A methionine on one of the target's helices lay at the heart of this site, surrounded by hydrophobic side chains from the binder. The target was a phosphohistidine phosphatase from Aquirufa, possibly just one domain of it, and the binder was a 67-residue minibinder with two helices. All structures and binding outcomes here came from computed predictions, and none was measured.

Target sequence: MIDLILIRHAHSGPYDQPDKERQLSLQGMEEMILLAQKLKSVHLPSGLWLCSDAKRTVETATALRSELGILGPINIDSCWYQASGPDYVNLIEKQTRPVIYLVAHNPSISYVASYYSGTLIQMETGGCCYLRFQYADSPSELSKGAGDLVFNFNPQVV

Starting binder: GLQERADALLAKQEKLLAEWRAFVKAHDESGDTSSDAKKDYSDATDAFFQGMFPLMRERRAVLAEMQ

That methionine was the target's Met29, which the binder's second helix covered along with neighboring Leu26 and Ile33. The first helix reached the target's Leu26, the loop backbone at Gly13 and Leu24, and Lys55. Each round made replacements in the running best binder and was compared with it.

## Round 1: position 56

Met56→Ile changed a second-helix residue that rested against the target's Leu26, Met29, Glu30 and Ile33. The modelled interaction got stronger, and Ile56 was carried forward. It kept all those neighbors except Leu26. A shorter, less flexible hydrophobic side chain may have fitted this patch more economically.

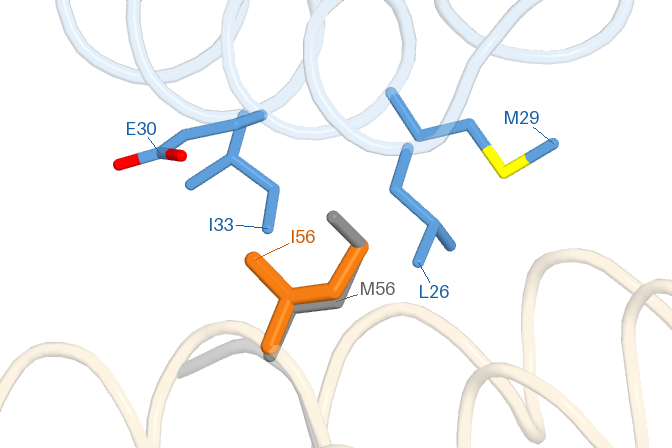
Met56→Ile beside the target's Leu26, Met29, Glu30 and Ile33, with the old side chain gray, the new one orange and target residues blue. Here and below, any dashes link polar atoms that lie close in one sampled model; a bond that most other predictions lack is treated as absent in the text.

## Round 2: positions 42 and 46

Ser42→Phe/Asp46→Ile altered the early part of the second helix, where Ser42 had no lasting contact and Asp46 grazed the target's Thr62 and Ser66. Predicted binding was stronger, so both joined the running best. Phe42 reached the target's Val58, while Ile46 made the same light contacts as the aspartate. Added hydrophobic surface or the removal of a charge could have helped, but this round could not separate them.

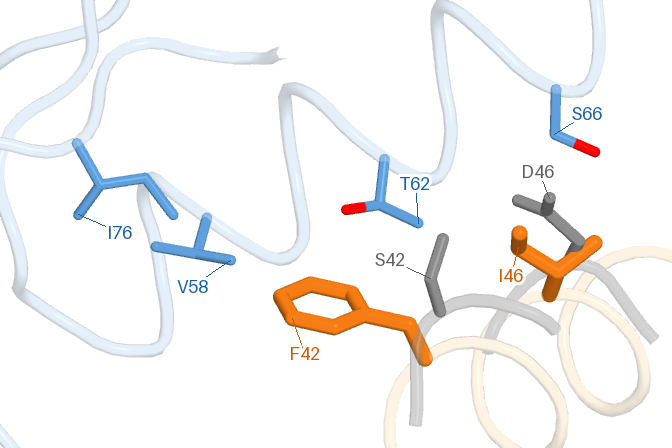
Ser42→Phe/Asp46→Ile with the target's Val58, Thr62, Ser66 and Ile76.

## Round 3: positions 40 and 62

Asp40→Glu/Val62→Thr involved second-helix residues with no persistent target contact. The modelled interaction was essentially unchanged, and the pair was dropped. The new side chains also stayed clear of the target, which probably explained the indifference.

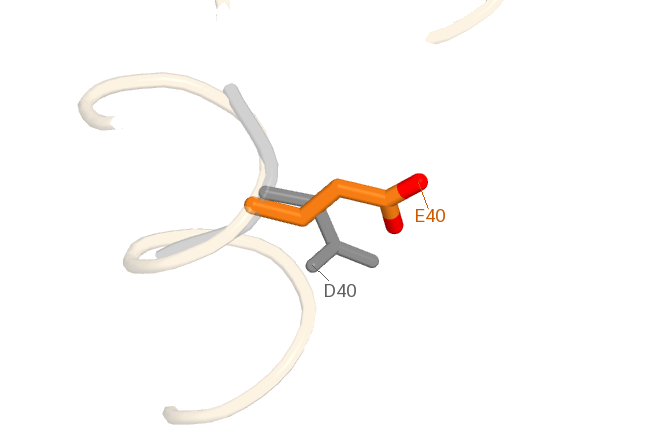
Asp40→Glu, with no target residue near enough to draw.

## Round 4: position 56

Ile56→Lys put a charge where isoleucine lay against the target's Met29, Glu30 and Ile33. Predicted binding weakened, and isoleucine stayed. The lysine kept those contacts and hydrogen-bonded to the backbone of the target's Leu26, but the binder's Gln13 lost its contact with that leucine. Confining a charged group in a largely hydrophobic patch probably cost more than the new bond repaid.

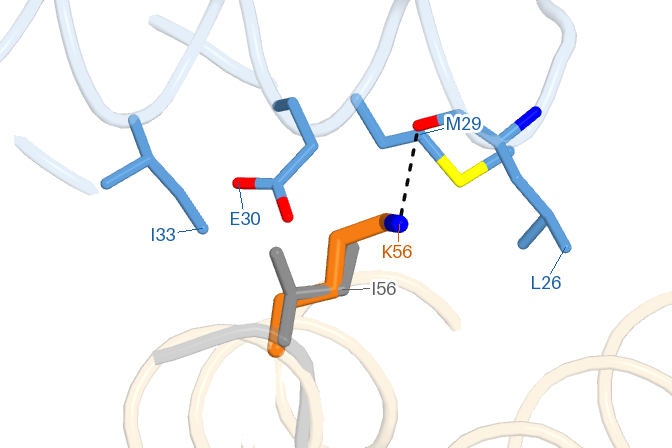
Ile56→Lys among the target's Leu26, Met29, Glu30 and Ile33.

## Round 5: positions 13 and 21

Gln13→Met/Arg21→Gln moved to the first helix, where Gln13 touched the target's Leu26 and Arg21 hydrogen-bonded to the backbone of its Gly13 and Leu24. Little changed in predicted binding, and neither was kept. Met13 still met Leu26, whereas Gln21 gave up the backbone bonds and only brushed the target's Gln23. Either those bonds contributed little or the methionine offset their loss.

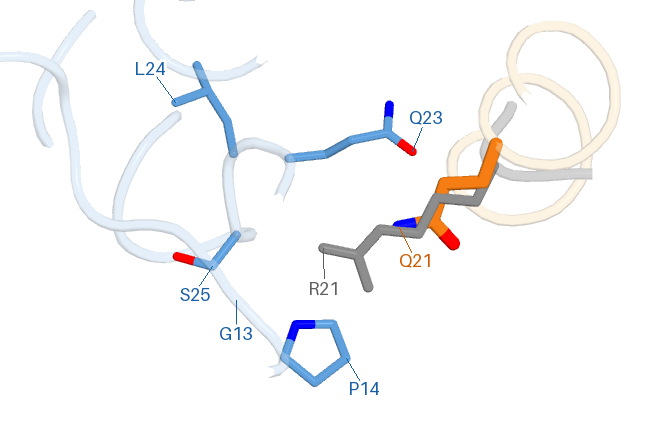
Arg21→Gln near the target's Gly13, Pro14, Gln23, Leu24 and Ser25.

## Round 6: position 53

Phe53→Ile shrank a second-helix side chain that spanned the target's Met29, Ile33, Ala63 and Glu67. The result was a weaker modelled interaction, so phenylalanine remained. Ile53 reached only Ile33 and Glu67, and the binder's Phe49 lost touch with the target's Thr62. Being hydrophobic was apparently not enough here: the ring's reach seemed necessary to fill the space between target helices.

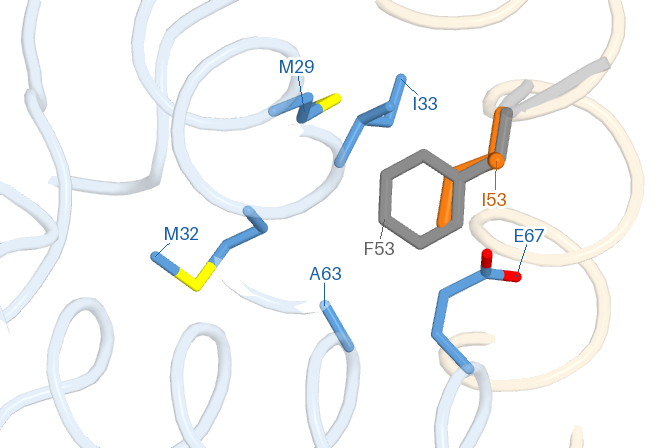
Phe53→Ile with the target's Met29, Met32, Ile33, Ala63 and Glu67.

## Round 7: positions 13 and 56

Gln13→His/Ile56→Tyr placed rings where Gln13 met the target's Leu26 and Ile56 met its Met29, Glu30 and Ile33. Predicted binding was much weaker, and the pair was discarded. His13 made no stable contact, and Tyr56 missed Met29. The binder's Arg21, Phe49 and Met52 also lost contacts with the target's Gly13, Thr62 and Leu26, respectively. Such scattered losses suggested that the binder had shifted, perhaps to accommodate the bulky tyrosine, though neither replacement was tested alone.

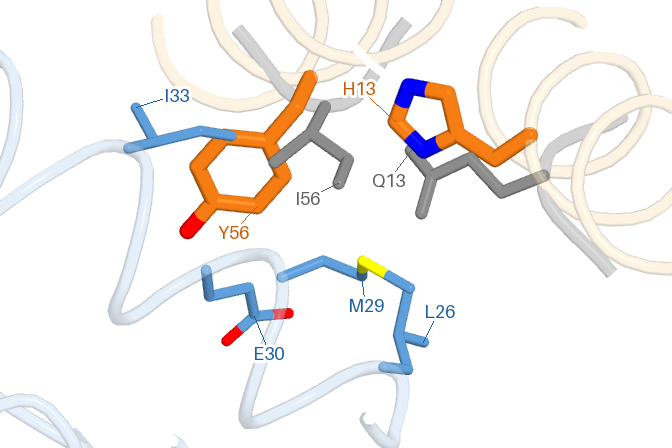
Gln13→His/Ile56→Tyr around the target's Leu26, Met29, Glu30 and Ile33.

## Round 8: positions 41 and 46

Tyr41→Met/Ile46→Gln changed marginal contacts on the second helix, Tyr41 with the target's Lys55 and Glu59, and Ile46 with its Thr62 and Ser66. The modelled interaction got weaker, and both were left behind. Met41 drew away from the target, while Gln46 skimmed the same residues as before. These small differences did not readily explain the decline, although position 46 may have preferred a nonpolar side chain.

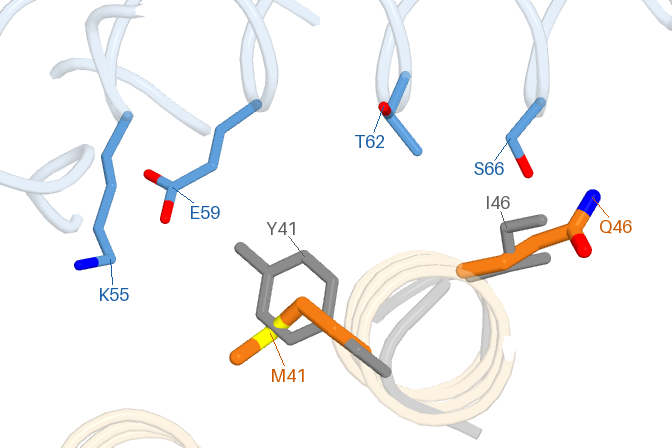
Tyr41→Met/Ile46→Gln with the target's Lys55, Glu59, Thr62 and Ser66.

## Round 9: positions 41 and 60

Tyr41→His/Arg60→Ser replaced that same tyrosine and a second-helix arginine that formed a salt bridge with the target's Glu30 and touched its Leu34. Predicted binding held about level, leaving the running best as it was. Neither new residue engaged the target, and the binder's Trp20 and Phe49 lost their packing against the target's Glu59 and Thr62. The salt bridge seemed dispensable, as is common where water competes for exposed charges.

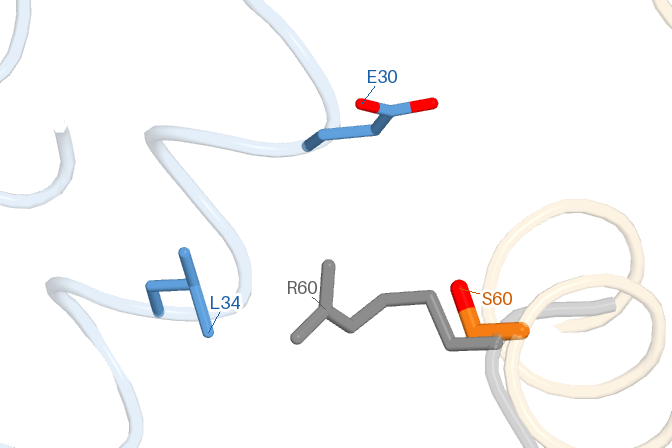
Arg60→Ser near the target's Glu30 and Leu34.

## Round 10: positions 50 and 65

In Gln50→Lys/Glu65→Ala, both on the second helix, the glutamine had brushed the target's Ser66 and the glutamate had no regular partner. There was no appreciable change in the modelled interaction, and the pair was set aside. Lys50 and Ala65 behaved like their predecessors, suggesting that both positions were peripheral. The binder's Arg21 lost its bond to the target's Gly13 without evident cost.

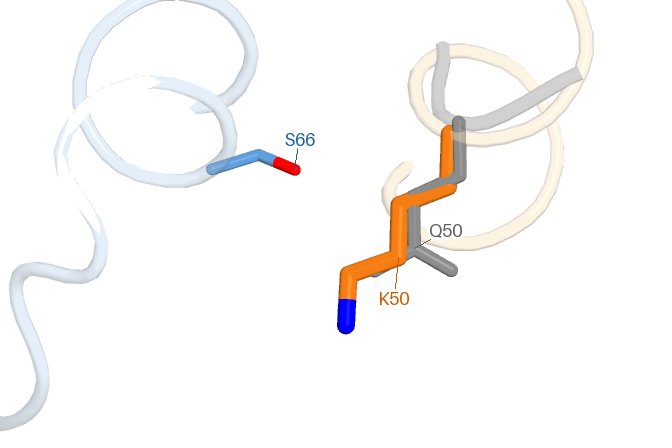
Gln50→Lys beside the target's Ser66.

## Round 11: positions 62 and 63

Val62→Thr/Leu63→Lys made the end of the second helix more polar, at residues that did not engage the target. Predicted binding stayed about the same, and neither was adopted. The new residues likewise found no partner, so this stretch probably lay outside the interface.

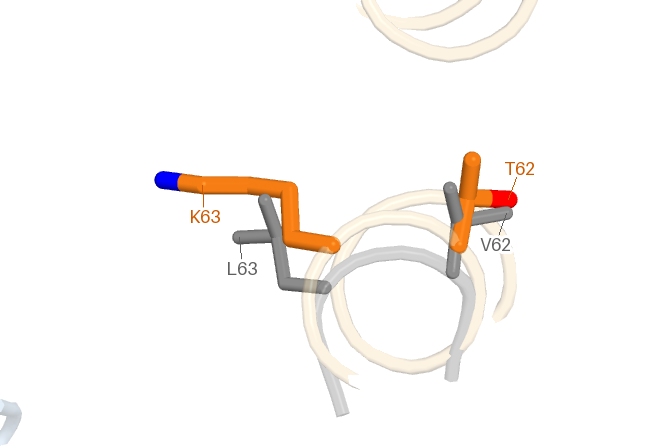
Val62→Thr/Leu63→Lys, with no target residue within drawing range.

## Round 12: position 49

Phe49→Trp enlarged a second-helix ring nestled among the target's Leu24, Met29, Glu59, Thr62 and Ala63. The modelled interaction hardly moved, and phenylalanine was retained. Trp49 kept those neighbors, reached the target's Ser66 and hydrogen-bonded to its Thr62. The binder's Trp20 also traded packing against the target's Glu59 for a hydrogen bond. There was evidently room for the larger ring, but no predicted reward.

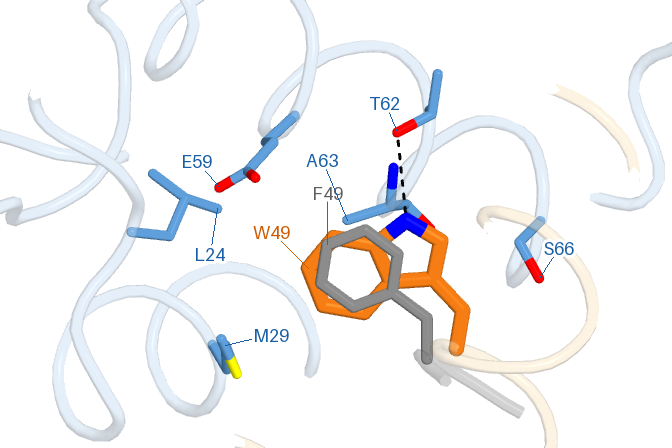
Phe49→Trp among the target's Leu24, Met29, Glu59, Thr62, Ala63 and Ser66.

## Round 13: position 49

Phe49→Asn put a small polar residue among those same target neighbors. Again predicted binding was about unchanged, and the replacement was not kept. Asn49 touched only the target's Ala63, while the binder's Tyr41 gained a hydrogen bond to the target's Glu59. That bond may have compensated, but the contacts did not really explain such tolerance.

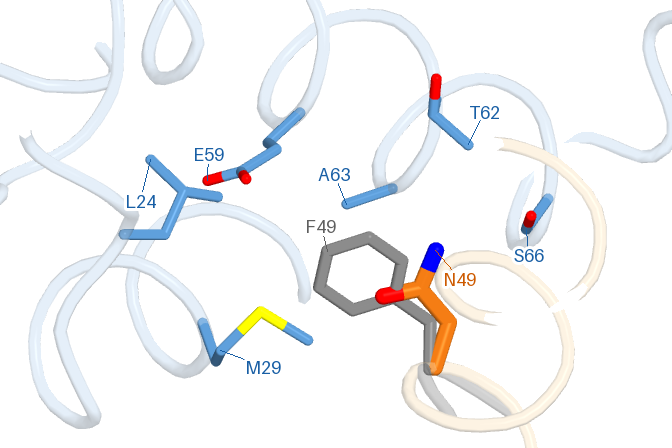
Phe49→Asn with the target's Leu24, Met29, Glu59, Thr62, Ala63 and Ser66.

## Round 14: position 45

Thr45→Met lengthened a second-helix residue that had only glancing contact with the target's Thr62. This strengthened the modelled interaction, and Met45 entered the running best. It lay across the target's Val58, Glu59 and Thr62, and the binder's Trp20 switched from packing against Glu59 to hydrogen-bonding with it. The long, flexible side chain probably filled a gap that threonine could not span.

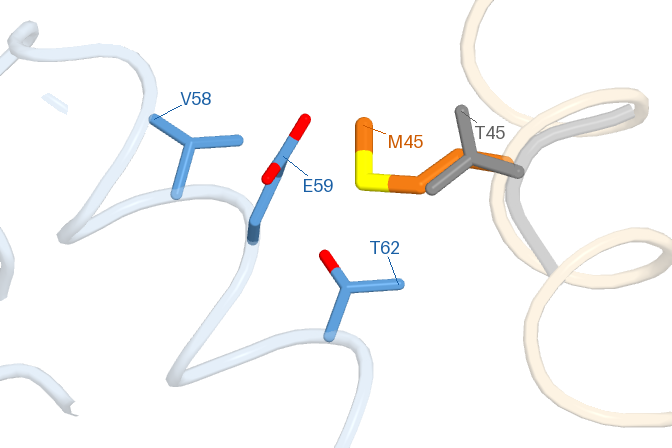
Thr45→Met against the target's Val58, Glu59 and Thr62.

## Round 15: position 52

Met52→Asp introduced a short acid where the second helix covered the target's Leu26 and Met29. Predicted binding became far weaker, so methionine stayed. Asp52 scarcely reached Met29, and both it and the binder's Gln13 lost Leu26. The replacement likely removed hydrophobic packing while stranding a charge against a nonpolar surface.

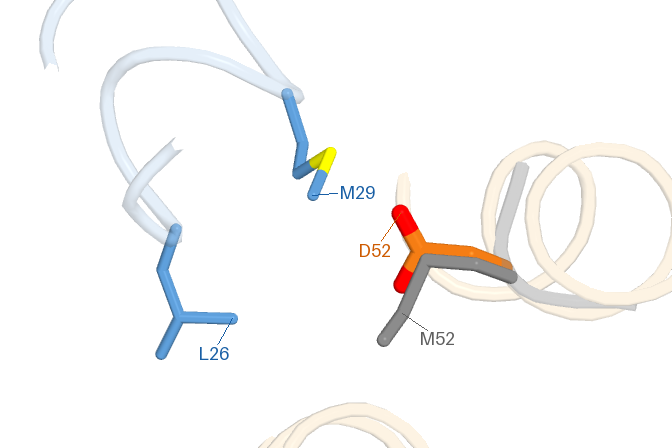
Met52→Asp beside the target's Leu26 and Met29.

## Round 16: position 42

Phe42→Ser restored the starting residue in place of the ring that touched the target's Val58. The modelled interaction remained much the same, and the running best kept Phe42. Ser42 made no lasting contact, so the ring appeared to add little in this background. Ile46 may have supplied the gain in round 2, or Met45, also touching Val58, may since have made the ring redundant.

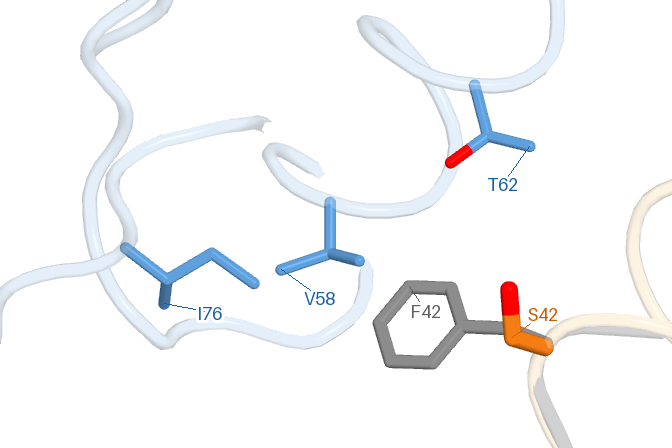
Phe42→Ser near the target's Val58, Thr62 and Ile76.

## Round 17: positions 14 and 41

Glu14→Thr/Tyr41→Phe changed one residue on each helix, in faint contact with the target's Leu26 and Lys55, respectively. No real difference emerged in predicted binding, and both were dropped. Thr14 still grazed Leu26, and Phe41 had no consistent contact. Alongside round 9, this suggested that Tyr41 mattered little, making Ile46→Gln the likelier cause of the decline in round 8.

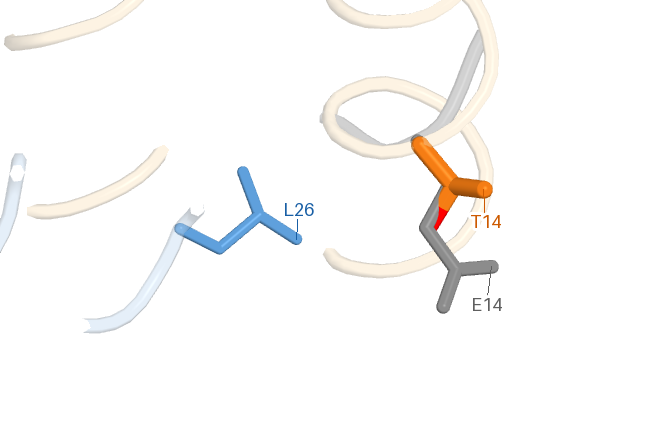
Glu14→Thr next to the target's Leu26.

## Round 18: position 52

Met52→Arg placed a long, positive side chain where methionine covered the target's Leu26 and Met29. The modelled interaction weakened, and the replacement was rejected. Arg52 only skimmed both residues, and the binder's Gln13 again lost Leu26. Charge of either sign seemed unwelcome, though arginine's hydrocarbon stem may have made it less damaging than aspartate.

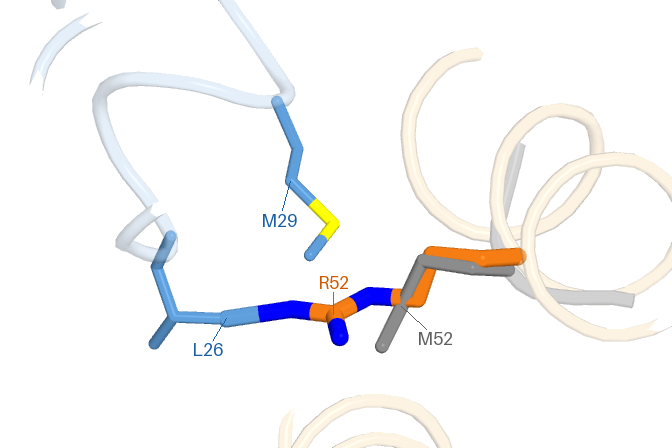
Met52→Arg with the target's Leu26 and Met29.

## The overall best design

The best design came from round 14 and carried Ser42→Phe/Thr45→Met/Asp46→Ile/Met56→Ile. Its predicted binding was far stronger than the starting binder's, and its interface was modelled with confidence.

Final binder: GLQERADALLAKQEKLLAEWRAFVKAHDESGDTSSDAKKDYFDAMIAFFQGMFPLIRERRAVLAEMQ

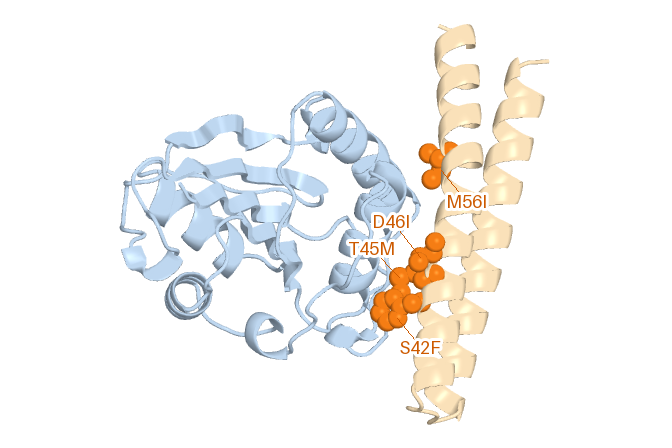
The whole final complex, with the target pale blue, the binder pale orange and side chains that differ from the start as orange spheres.

## What this target wants

The predictions favored close hydrophobic cover over the target's Leu26, Met29 and Ile33: methionine at binder position 52, a far-reaching phenylalanine at 53 and a compact isoleucine at 56. They also favored methionine at 45, extending across the target's Val58, Glu59 and Thr62, and less certainly a nonpolar residue at 46.

Binder position 49 tolerated very different side chains despite its central location. Phe42 and the polar contacts of Arg21 and Arg60 appeared less important, though both arginines were replaced only in pairs. The binder's Leu17, Trp20, Val24, Asp28, Phe48 and Arg57 also contacted the target but were never varied.

The predictions argued against charge at binder positions 52 and 56, a smaller side chain at 53 and probably a bulky ring at 56. An added hydrogen bond did not by itself ensure stronger predicted binding, and well-fitted nonpolar side chains were the better guide.